# Minibinder design against a DUF2914 domain-containing protein

The target was a DUF2914 domain-containing protein from Myxococcota.

Target sequence: MKSTRWIVMGLCLALSSTAFAEAAKGDVAAEVKAGTGVEKRAVVGEGTTFPAGTTVWVWSRVKGAEGSVKHVWKRDGNPVWTATLRVGSRLWSTQSRRTIPKAGAWEVDVQTADGASIGTIAFTVQ

Starting binder: DDSIILSMLKIVEYQKIILVIQLFKIKKQYRRLIKNIYKNNKGSKLTESIVKRYTKKYAKKISKVKIQIIKLQIVSLIQIIMLLD

A model of the two together, with the target as the first chain:
Amino acid sequence: MKSTRWIVMGLCLALSSTAFAEAAKGDVAAEVKAGTGVEKRAVVGEGTTFPAGTTVWVWSRVKGAEGSVKHVWKRDGNPVWTATLRVGSRLWSTQSRRTIPKAGAWEVDVQTADGASIGTIAFTVQ
Amino acid sequence: DDSIILSMLKIVEYQKIILVIQLFKIKKQYRRLIKNIYKNNKGSKLTESIVKRYTKKYAKKISKVKIQIIKLQIVSLIQIIMLLD
Repeated sequence: MKSTRWIVMGLCLALSSTAFAEAAKGDVAAEVKAGTGVEKRAVVGEGTTFPAGTTVWVWSRVKGAEGSVKHVWKRDGNPVWTATLRVGSRLWSTQSRRTIPKAGAWEVDVQTADGASIGTIAFTVQ
Repeated sequence: DDSIILSMLKIVEYQKIILVIQLFKIKKQYRRLIKNIYKNNKGSKLTESIVKRYTKKYAKKISKVKIQIIKLQIVSLIQIIMLLD
């Protein structure tokens, strides 16, 4: 029992050390749209399918984030580019764009700085 | 000694509460994200594949937190047994 207590105390310490890393986050959400442009903090030419060669704009309105958010552009489910975008207040609109020369299935995942997905938009290029 | 074990038990209970709160937040984030995907991707053939992928991702996150809670429950049980000794 005495040596078991020391082993248990060591195990408790090891198991306990990771619990606080994932401590509470506030509610964070993003409205996300894709289009052919952004004007006056709103998407223009909104759609889900774009011709090859289109510069696709992804706009997001982010609630409750601090510092920055990321737009992770994925082709066929695989990340290909990440834009890091400043968030100036608790309700902030931001955008990224990419000219896409070839057909493919795309998504843009809006993430907090620590990688939590808060909104996503899918579109095709054809 | 028993006072050390009681202090450790209180710390472990606090940590379990934090993990339960985290679990609620992860489930809420998942529900919001799925709703967001269906709203933003109306009529898209890609919608279901994206939902499936994120559902799998969140199932893994939830399972990891549940395993951590189970580990701490086992630790608490051992501590209670040591107090009864």

All structures and outcomes here were predicted by computation, and none was measured in an assay.

## The target's helix and its strands around Ala122

The first variant carried M8V and K71M. Met8, on the binder's first helix, had packed against target Met9 and Cys12, and Lys71, on its second, against target Leu15. Predicted affinity was about the same, so the starting design remained the current lead. Val8 reached only target Met9, and Met71 grazed target Leu11 and Leu15. Binder Leu72 took up packing on Leu15, which may have offset the losses.

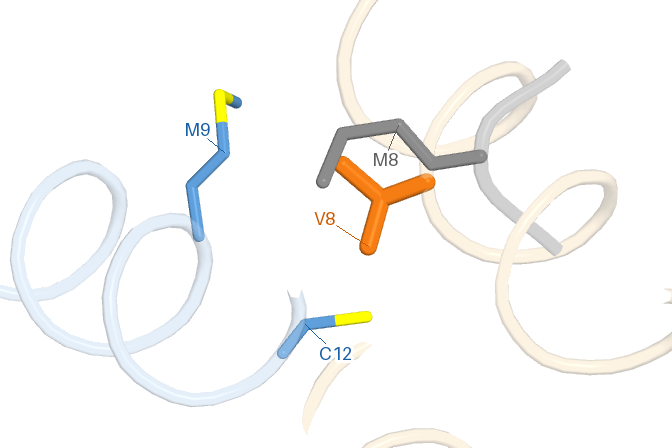
M8V beside target Met9 and Cys12, with the old side chain in gray, the new one in orange and target residues in blue. The close-ups each come from a single predicted structure, whose polar contacts are dashed; the text follows the consensus of the predictions, so the two can differ.

A59S and Q79L both altered the second helix, where Ala59 had no steady partner and Gln79 just reached target Cys12. Modelled binding worsened, and the pair was dropped. The binder could not be placed reliably, a result that the sparse original contacts did not explain.

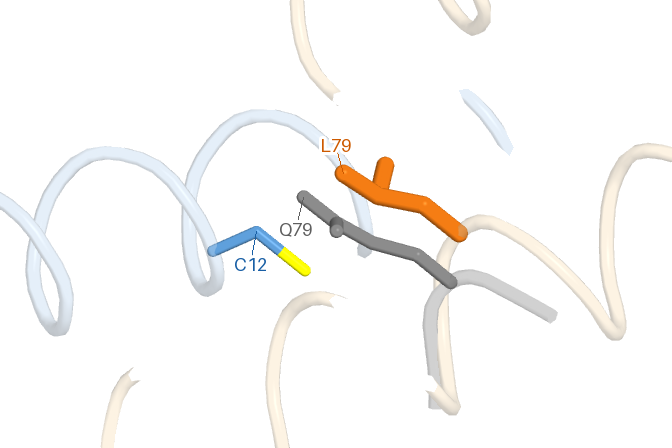
Q79L beside target Cys12.

The next variant combined I18V and N41L. Ile18 had rested on target Phe20, while Asn41 had packed against target Ile121 and Ala122 and hydrogen-bonded to the latter's backbone. With these mutations, predicted affinity rose sharply, and the variant became the current lead. In a shifted pose, Val18 kept Phe20, Leu41 lay on target Ala105 and Ala122, and binder Leu19 gained target Phe20 and Ala23. Leucine plausibly suited the nonpolar alanine patch better than an amide did, though its effect was not isolated.

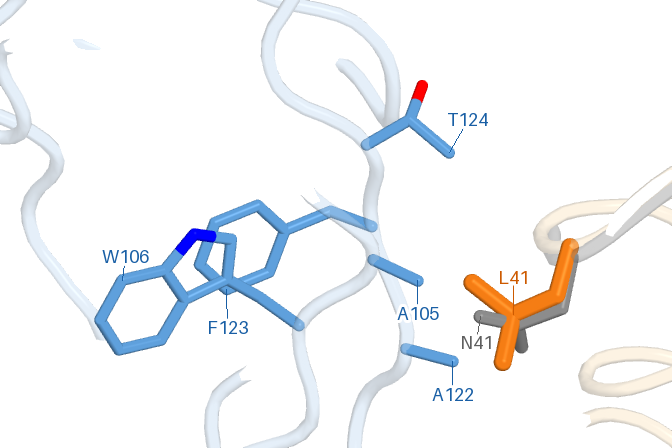
N41L near target Ala105, Ala122 and Phe123, with the old binder laid onto the new pose.

Q22N shortened a side chain that had touched target Asp27 and hydrogen-bonded to the Ala23 backbone, and L41N removed the leucine from the alanine patch. Computed affinity was greatly diminished versus the current lead. The pose moved again: Asn22 met target Glu22, Asn41 bonded to the backbone of target Thr120 and Ala122, and binder Val18 left Phe20. The new hydrogen bonds apparently did not make up for the lost nonpolar packing.

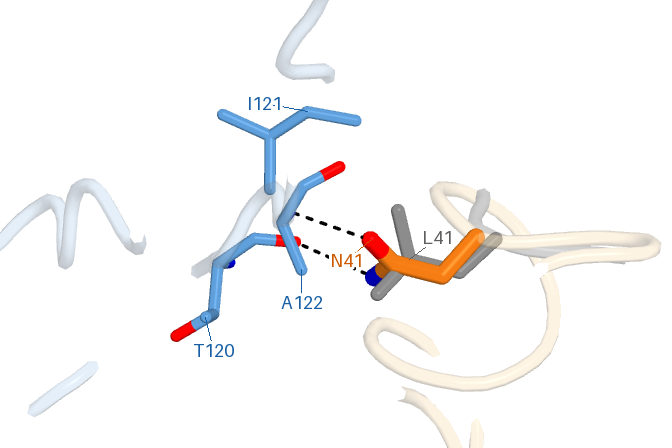
L41N near target Thr120, Ile121 and Ala122, with the old binder laid onto the new pose.

## The loops at Asp27 and Ser117 and their surroundings

Q22H replaced the same glutamine, alongside Q29Y at a position that had brushed target Ala29. Binding was predicted to worsen. His22 only skimmed target Ala23 and Asp27, without the backbone hydrogen bond, and Tyr29 hardly reached target Ile118 and Gly119. Neither ring seemed to find enough surface to compensate.

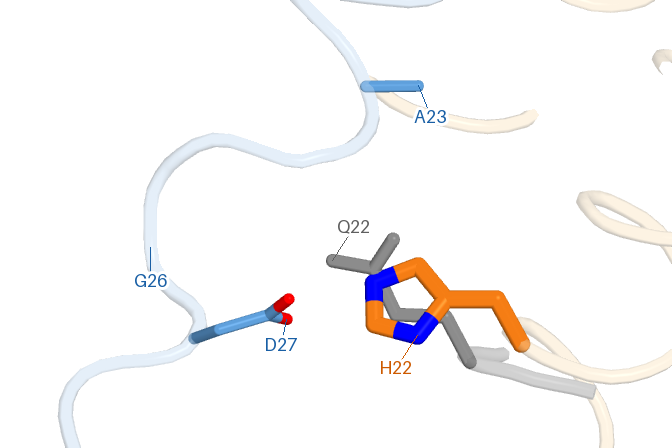
Q22H beside target Ala23, Gly26 and Asp27.

N40K and Q68K exchanged amides for lysines. Asn40 had touched target Thr48 and bonded to the Ala122 backbone, and Gln68 had lain along target Ala19, Glu22 and Ala23. With this pair, expected affinity fell steeply. No dependable pose emerged, perhaps because long, charged side chains fitted poorly where neutral amides had sat close to the target.

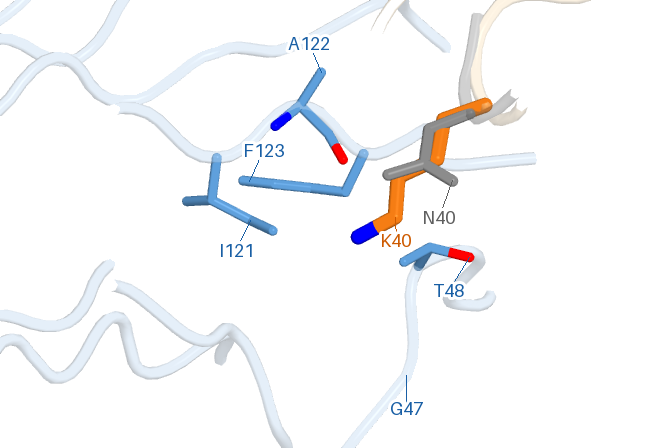
N40K near target Thr48 and Ala122, with the variant laid onto the earlier design's pose.

Q15K and K61R came next. Gln15 had packed against target Phe20, and Lys61 had hydrogen-bonded to the backbone of target Ser117. Predicted affinity improved, making this variant the current lead. Lys15 stayed on Phe20, joined by binder Ile11 and Val12, while Arg61 bonded to the backbones of target Val28 and Ser117. Arginine's broad guanidinium group can donate hydrogen bonds in several directions, and bridging these loops may have contributed to the gain.

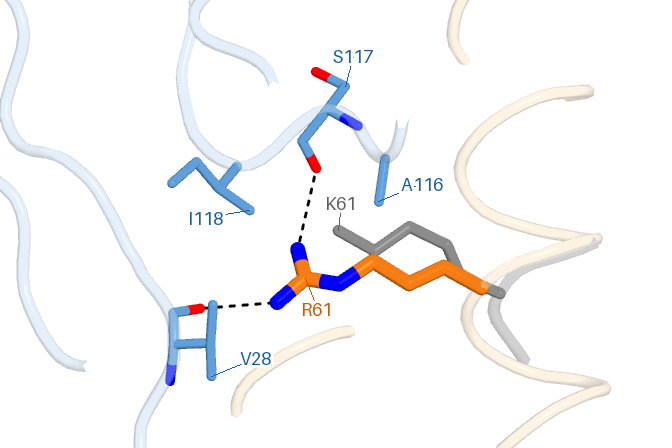
K61R among target Val28, Ala116, Ser117 and Ile118.

Q29W was paired with I78T. In the current lead, Gln29 had bonded to the backbone of target Val28 and touched Ala29, and Ile78 had covered target Cys12. Modelled binding worsened greatly, and the binder's position became uncertain. Tryptophan may have crowded the loop, consistent with the earlier tyrosine variant, or threonine may have offered Cys12 too little nonpolar surface.

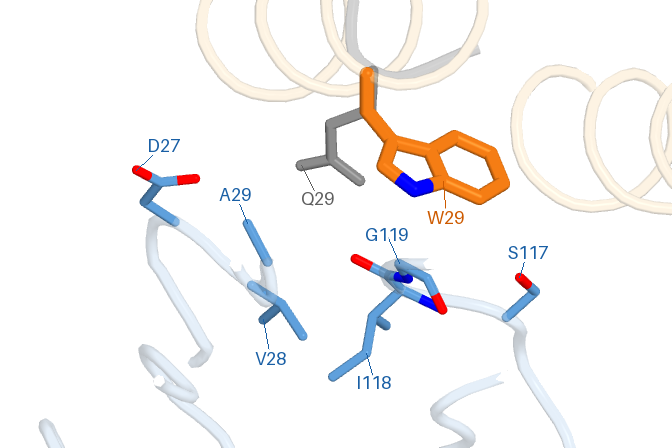
Q29W near target Val28, Ala29 and Ile118, with the variant laid onto the earlier design's pose.

## The helix face at Phe20 and Ala23 and the sites flanking it

D1E lengthened a residue that had formed a salt bridge with target Arg5, and L19M changed one that had leaned on target Glu22 and Ala23. With these mutations, predicted affinity fell a long way. There was no trustworthy pose, so contacts could not explain why such conservative changes cost so much.

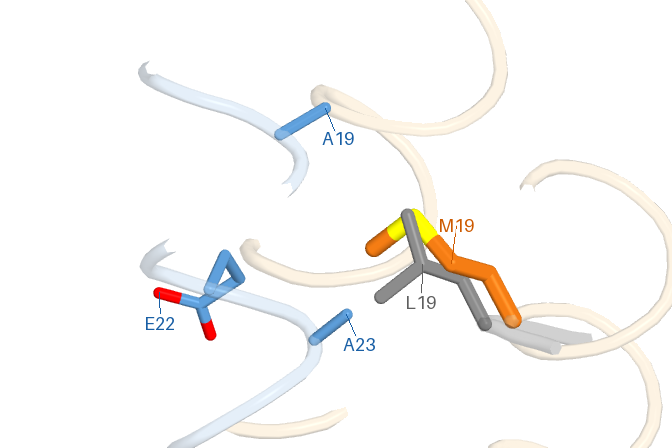
L19M beside target Ala19, Glu22 and Ala23.

I11V and V18W altered the first helix, where Ile11 had touched target Phe20 and Val18 had touched target Ala23. Computed affinity was much diminished versus the current lead. Trp18 spread over target Ala23, Ala24 and Asp27, but binder Val11 and Val12 were off Phe20, and binder Gln22 lost its bond to Ala23. The bulky indole may have made its contacts at its neighbours' expense.

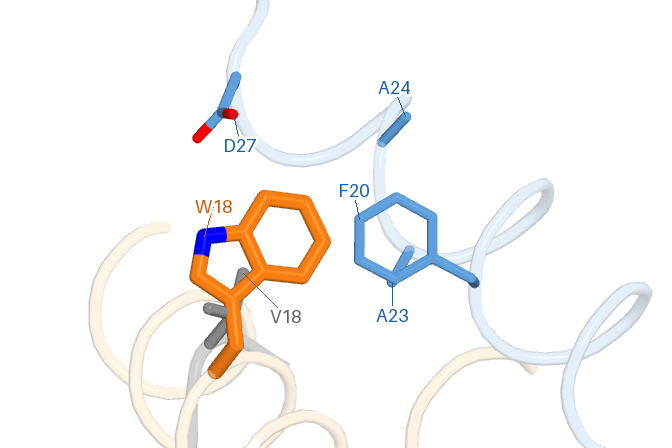
V18W among target Phe20, Ala23, Ala24 and Asp27.

L41N and R61K restored starting residues in place of the leucine on target Ala105 and Ala122 and the arginine bridging target Val28 and Ser117. Binding was predicted to be far worse. The pose shifted, Asn41 returned to the backbone of target Thr120 and Ala122, and Lys61 held no lasting contact. This supported a role for the leucine's packing and the arginine's bridge, without separating them.

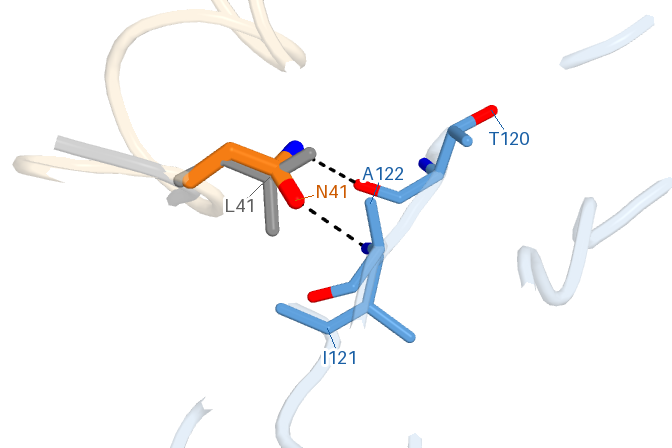
L41N near target Thr120, Ile121 and Ala122, with the old binder laid onto the new pose.

Q22M came with N36S. Binder Gln22 had hydrogen-bonded to the backbone of target Ala23 and Gly26, whereas Asn36 had no steady partner. With this pair, predicted affinity rose, and the variant became the current lead. Met22 packed against target Ala23 and Asp27, Ser36 remained unengaged, and binder Val18 and Leu19 replaced Ile11 and Val12 on target Phe20. Flexible nonpolar packing seemed to serve position 22 well, although an indirect effect of Ser36 remained possible.

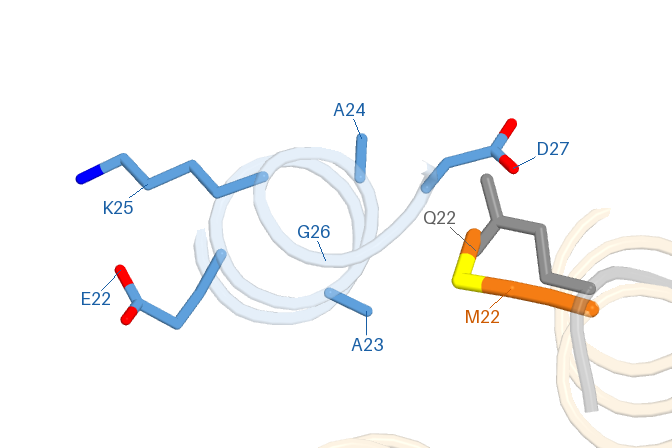
Q22M beside the target stretch from Glu22 to Asp27.

R61K was then combined with M82L. Arg61 had bonded to the backbones of target Gly26, Val28 and Ser117. Met82 had packed against target Arg5, Val8 and Met9, with its own backbone bonded to Arg5. Modelled affinity was diminished versus the current lead. Lys61 kept only Ser117 and Leu82 only Val8, suggesting that both lacked the reach of the residues they replaced.

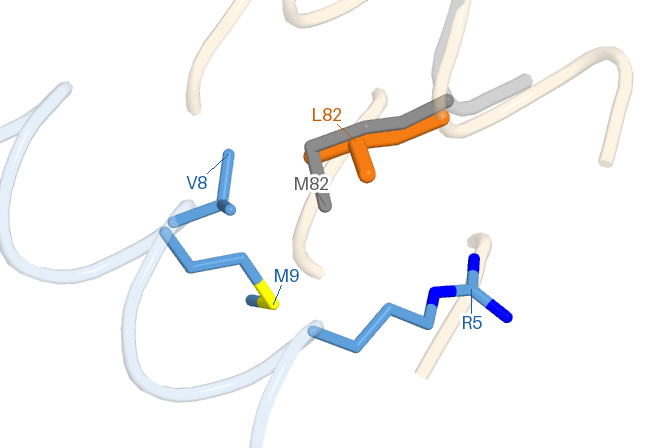
M82L beside target Arg5, Val8 and Met9.

Another variant joined M22K to R61K, replacing the methionine on target Ala23 and Asp27 as well as the bridging arginine. Predicted binding worsened. Binder Lys22 formed a salt bridge and a backbone hydrogen bond with target Glu22, while Lys61 again held only target Ser117. The added charge pair was apparently not enough to replace the lost packing and loop contacts.

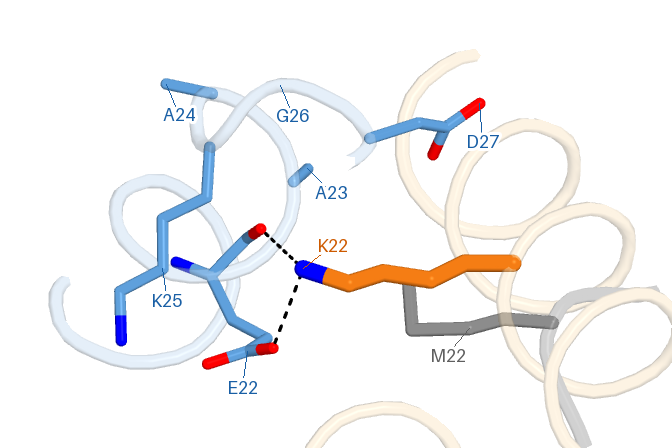
M22K beside the target stretch from Glu22 to Asp27.

## The strands around Glu107 and Thr120, and the helix around Ala19

L46E and Y58R put charges on the second helix. Leu46 had rested against target Asp76, and Tyr58 had lightly touched target Ser117, Ile118 and Gly119. With these mutations, expected affinity fell sharply, and no reliable arrangement of the complex was found. Repulsion between Glu46 and target Asp76 was one plausible cause, and loss of the tyrosine ring another.

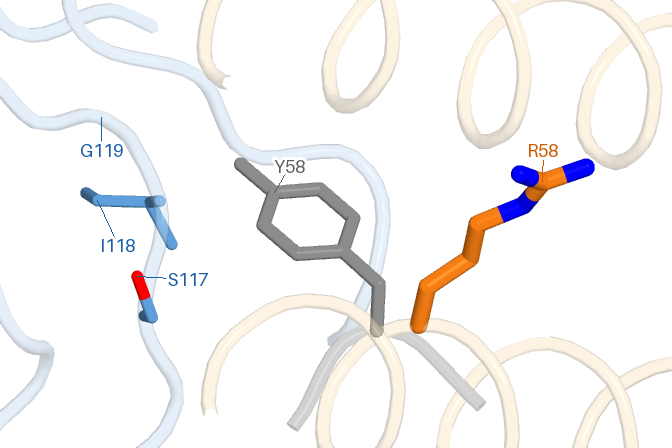
Y58R near target Ser117, Ile118 and Gly119, with the variant laid onto the earlier design's pose.

L19S and L33D replaced leucines with polar residues. Leu19 had packed against target Phe20 and Ala23, and Leu33 against target Thr120. Computed affinity dropped far below that of the current lead, and the binder had no well-defined placement. Both sites probably lost hydrophobic packing, and burying an aspartate would have carried a further cost.

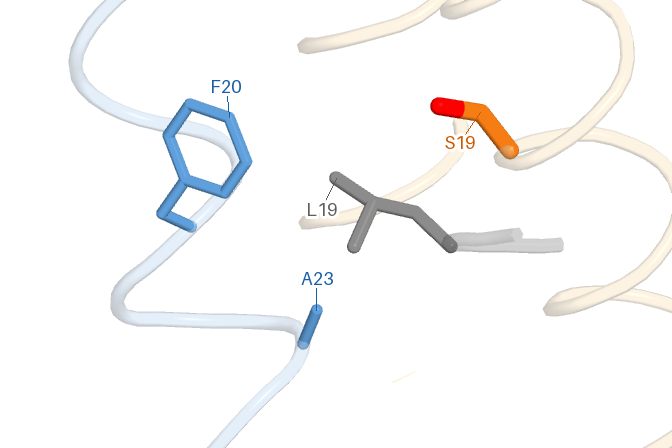
L19S beside target Phe20 and Ala23.

V18L and K71R enlarged the valine on target Phe20 and the lysine lying across target Leu15 and Ala19. Modelled binding became much worse. Leu18 still touched Phe20, but Arg71 lost Leu15, and binder Lys25 lost its salt bridge to target Asp27. The larger residues may have disturbed the fit, though these modest changes did not fully explain the size of the drop.

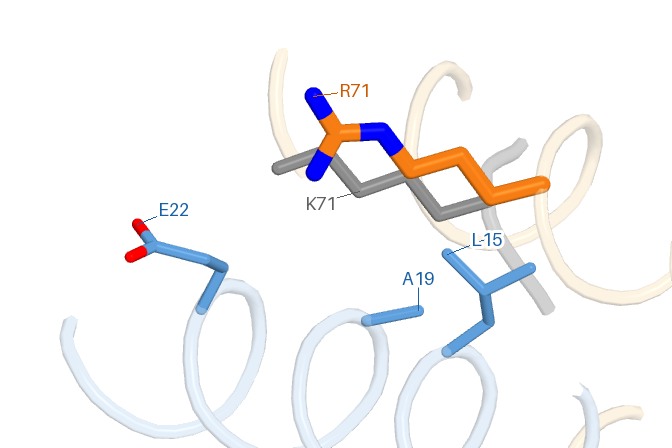
K71R beside target Leu15, Ala19 and Glu22.

M8G and Y54A trimmed side chains on both helices. Met8 had touched target Met9 and Leu13, while Tyr54 had hydrogen-bonded to target Glu107 and packed across it, Asp109, Ser117 and Thr120. With this pair, predicted affinity fell steeply. Neither new residue kept a steady contact. Since valine had been tolerated at position 8, the missing tyrosine was a likely cause, but glycine could also have weakened the first helix.

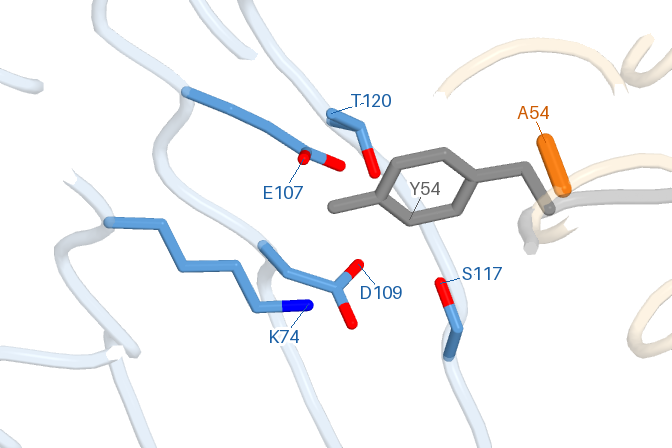
Y54A among target Glu107, Asp109, Ser117 and Thr120.

## The whole interface

The best design was the variant that introduced Q22M and N36S, with I18V, N41L, Q15K and K61R carried forward. It had a confidently modelled interface and was predicted to bind far better than the starting design.

Final binder: DDSIILSMLKIVEYKKIVLVIMLFKIKKQYRRLIKSIYKNLKGSKLTESIVKRYTKKYAKRISKVKIQIIKLQIVSLIQIIMLLD

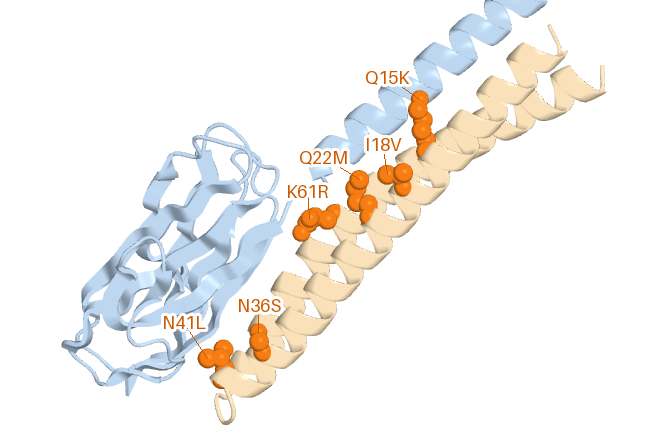
The final complex, with the target in pale blue, the binder in pale orange and side chains that differ from the start as orange spheres.

Because mutations came in pairs, preferences at single positions remained inferences. Along the target's helix, the predictions favored nonpolar binder side chains of matched size: a compact valine at 18 and leucine at 19 against target Phe20, methionine at 22 against target Ala23 and Asp27, and methionine at 82 by target Val8 and Met9. At the loops, they favored arginine at 61, linking the backbones of target Gly26, Val28 and Ser117. On the strands, they favored leucine at 41 over target Ala105 and Ala122, leucine at 33 on target Thr120, a neutral amide at 40, and tyrosine at 54 for both packing and a hydrogen bond to target Glu107.

The predictions went against binders with larger residues at 18, aromatic rings at 29, replacements for Leu19 or Tyr54, or new charges at 33, 40, 46, 58 and 68. They also disfavored variants with asparagine, histidine or lysine at 22, arginine at 71, or a return to Asn41 or Lys61. Overall, they favored keeping nonpolar packing and the arginine bridge over trading them for new polar contacts.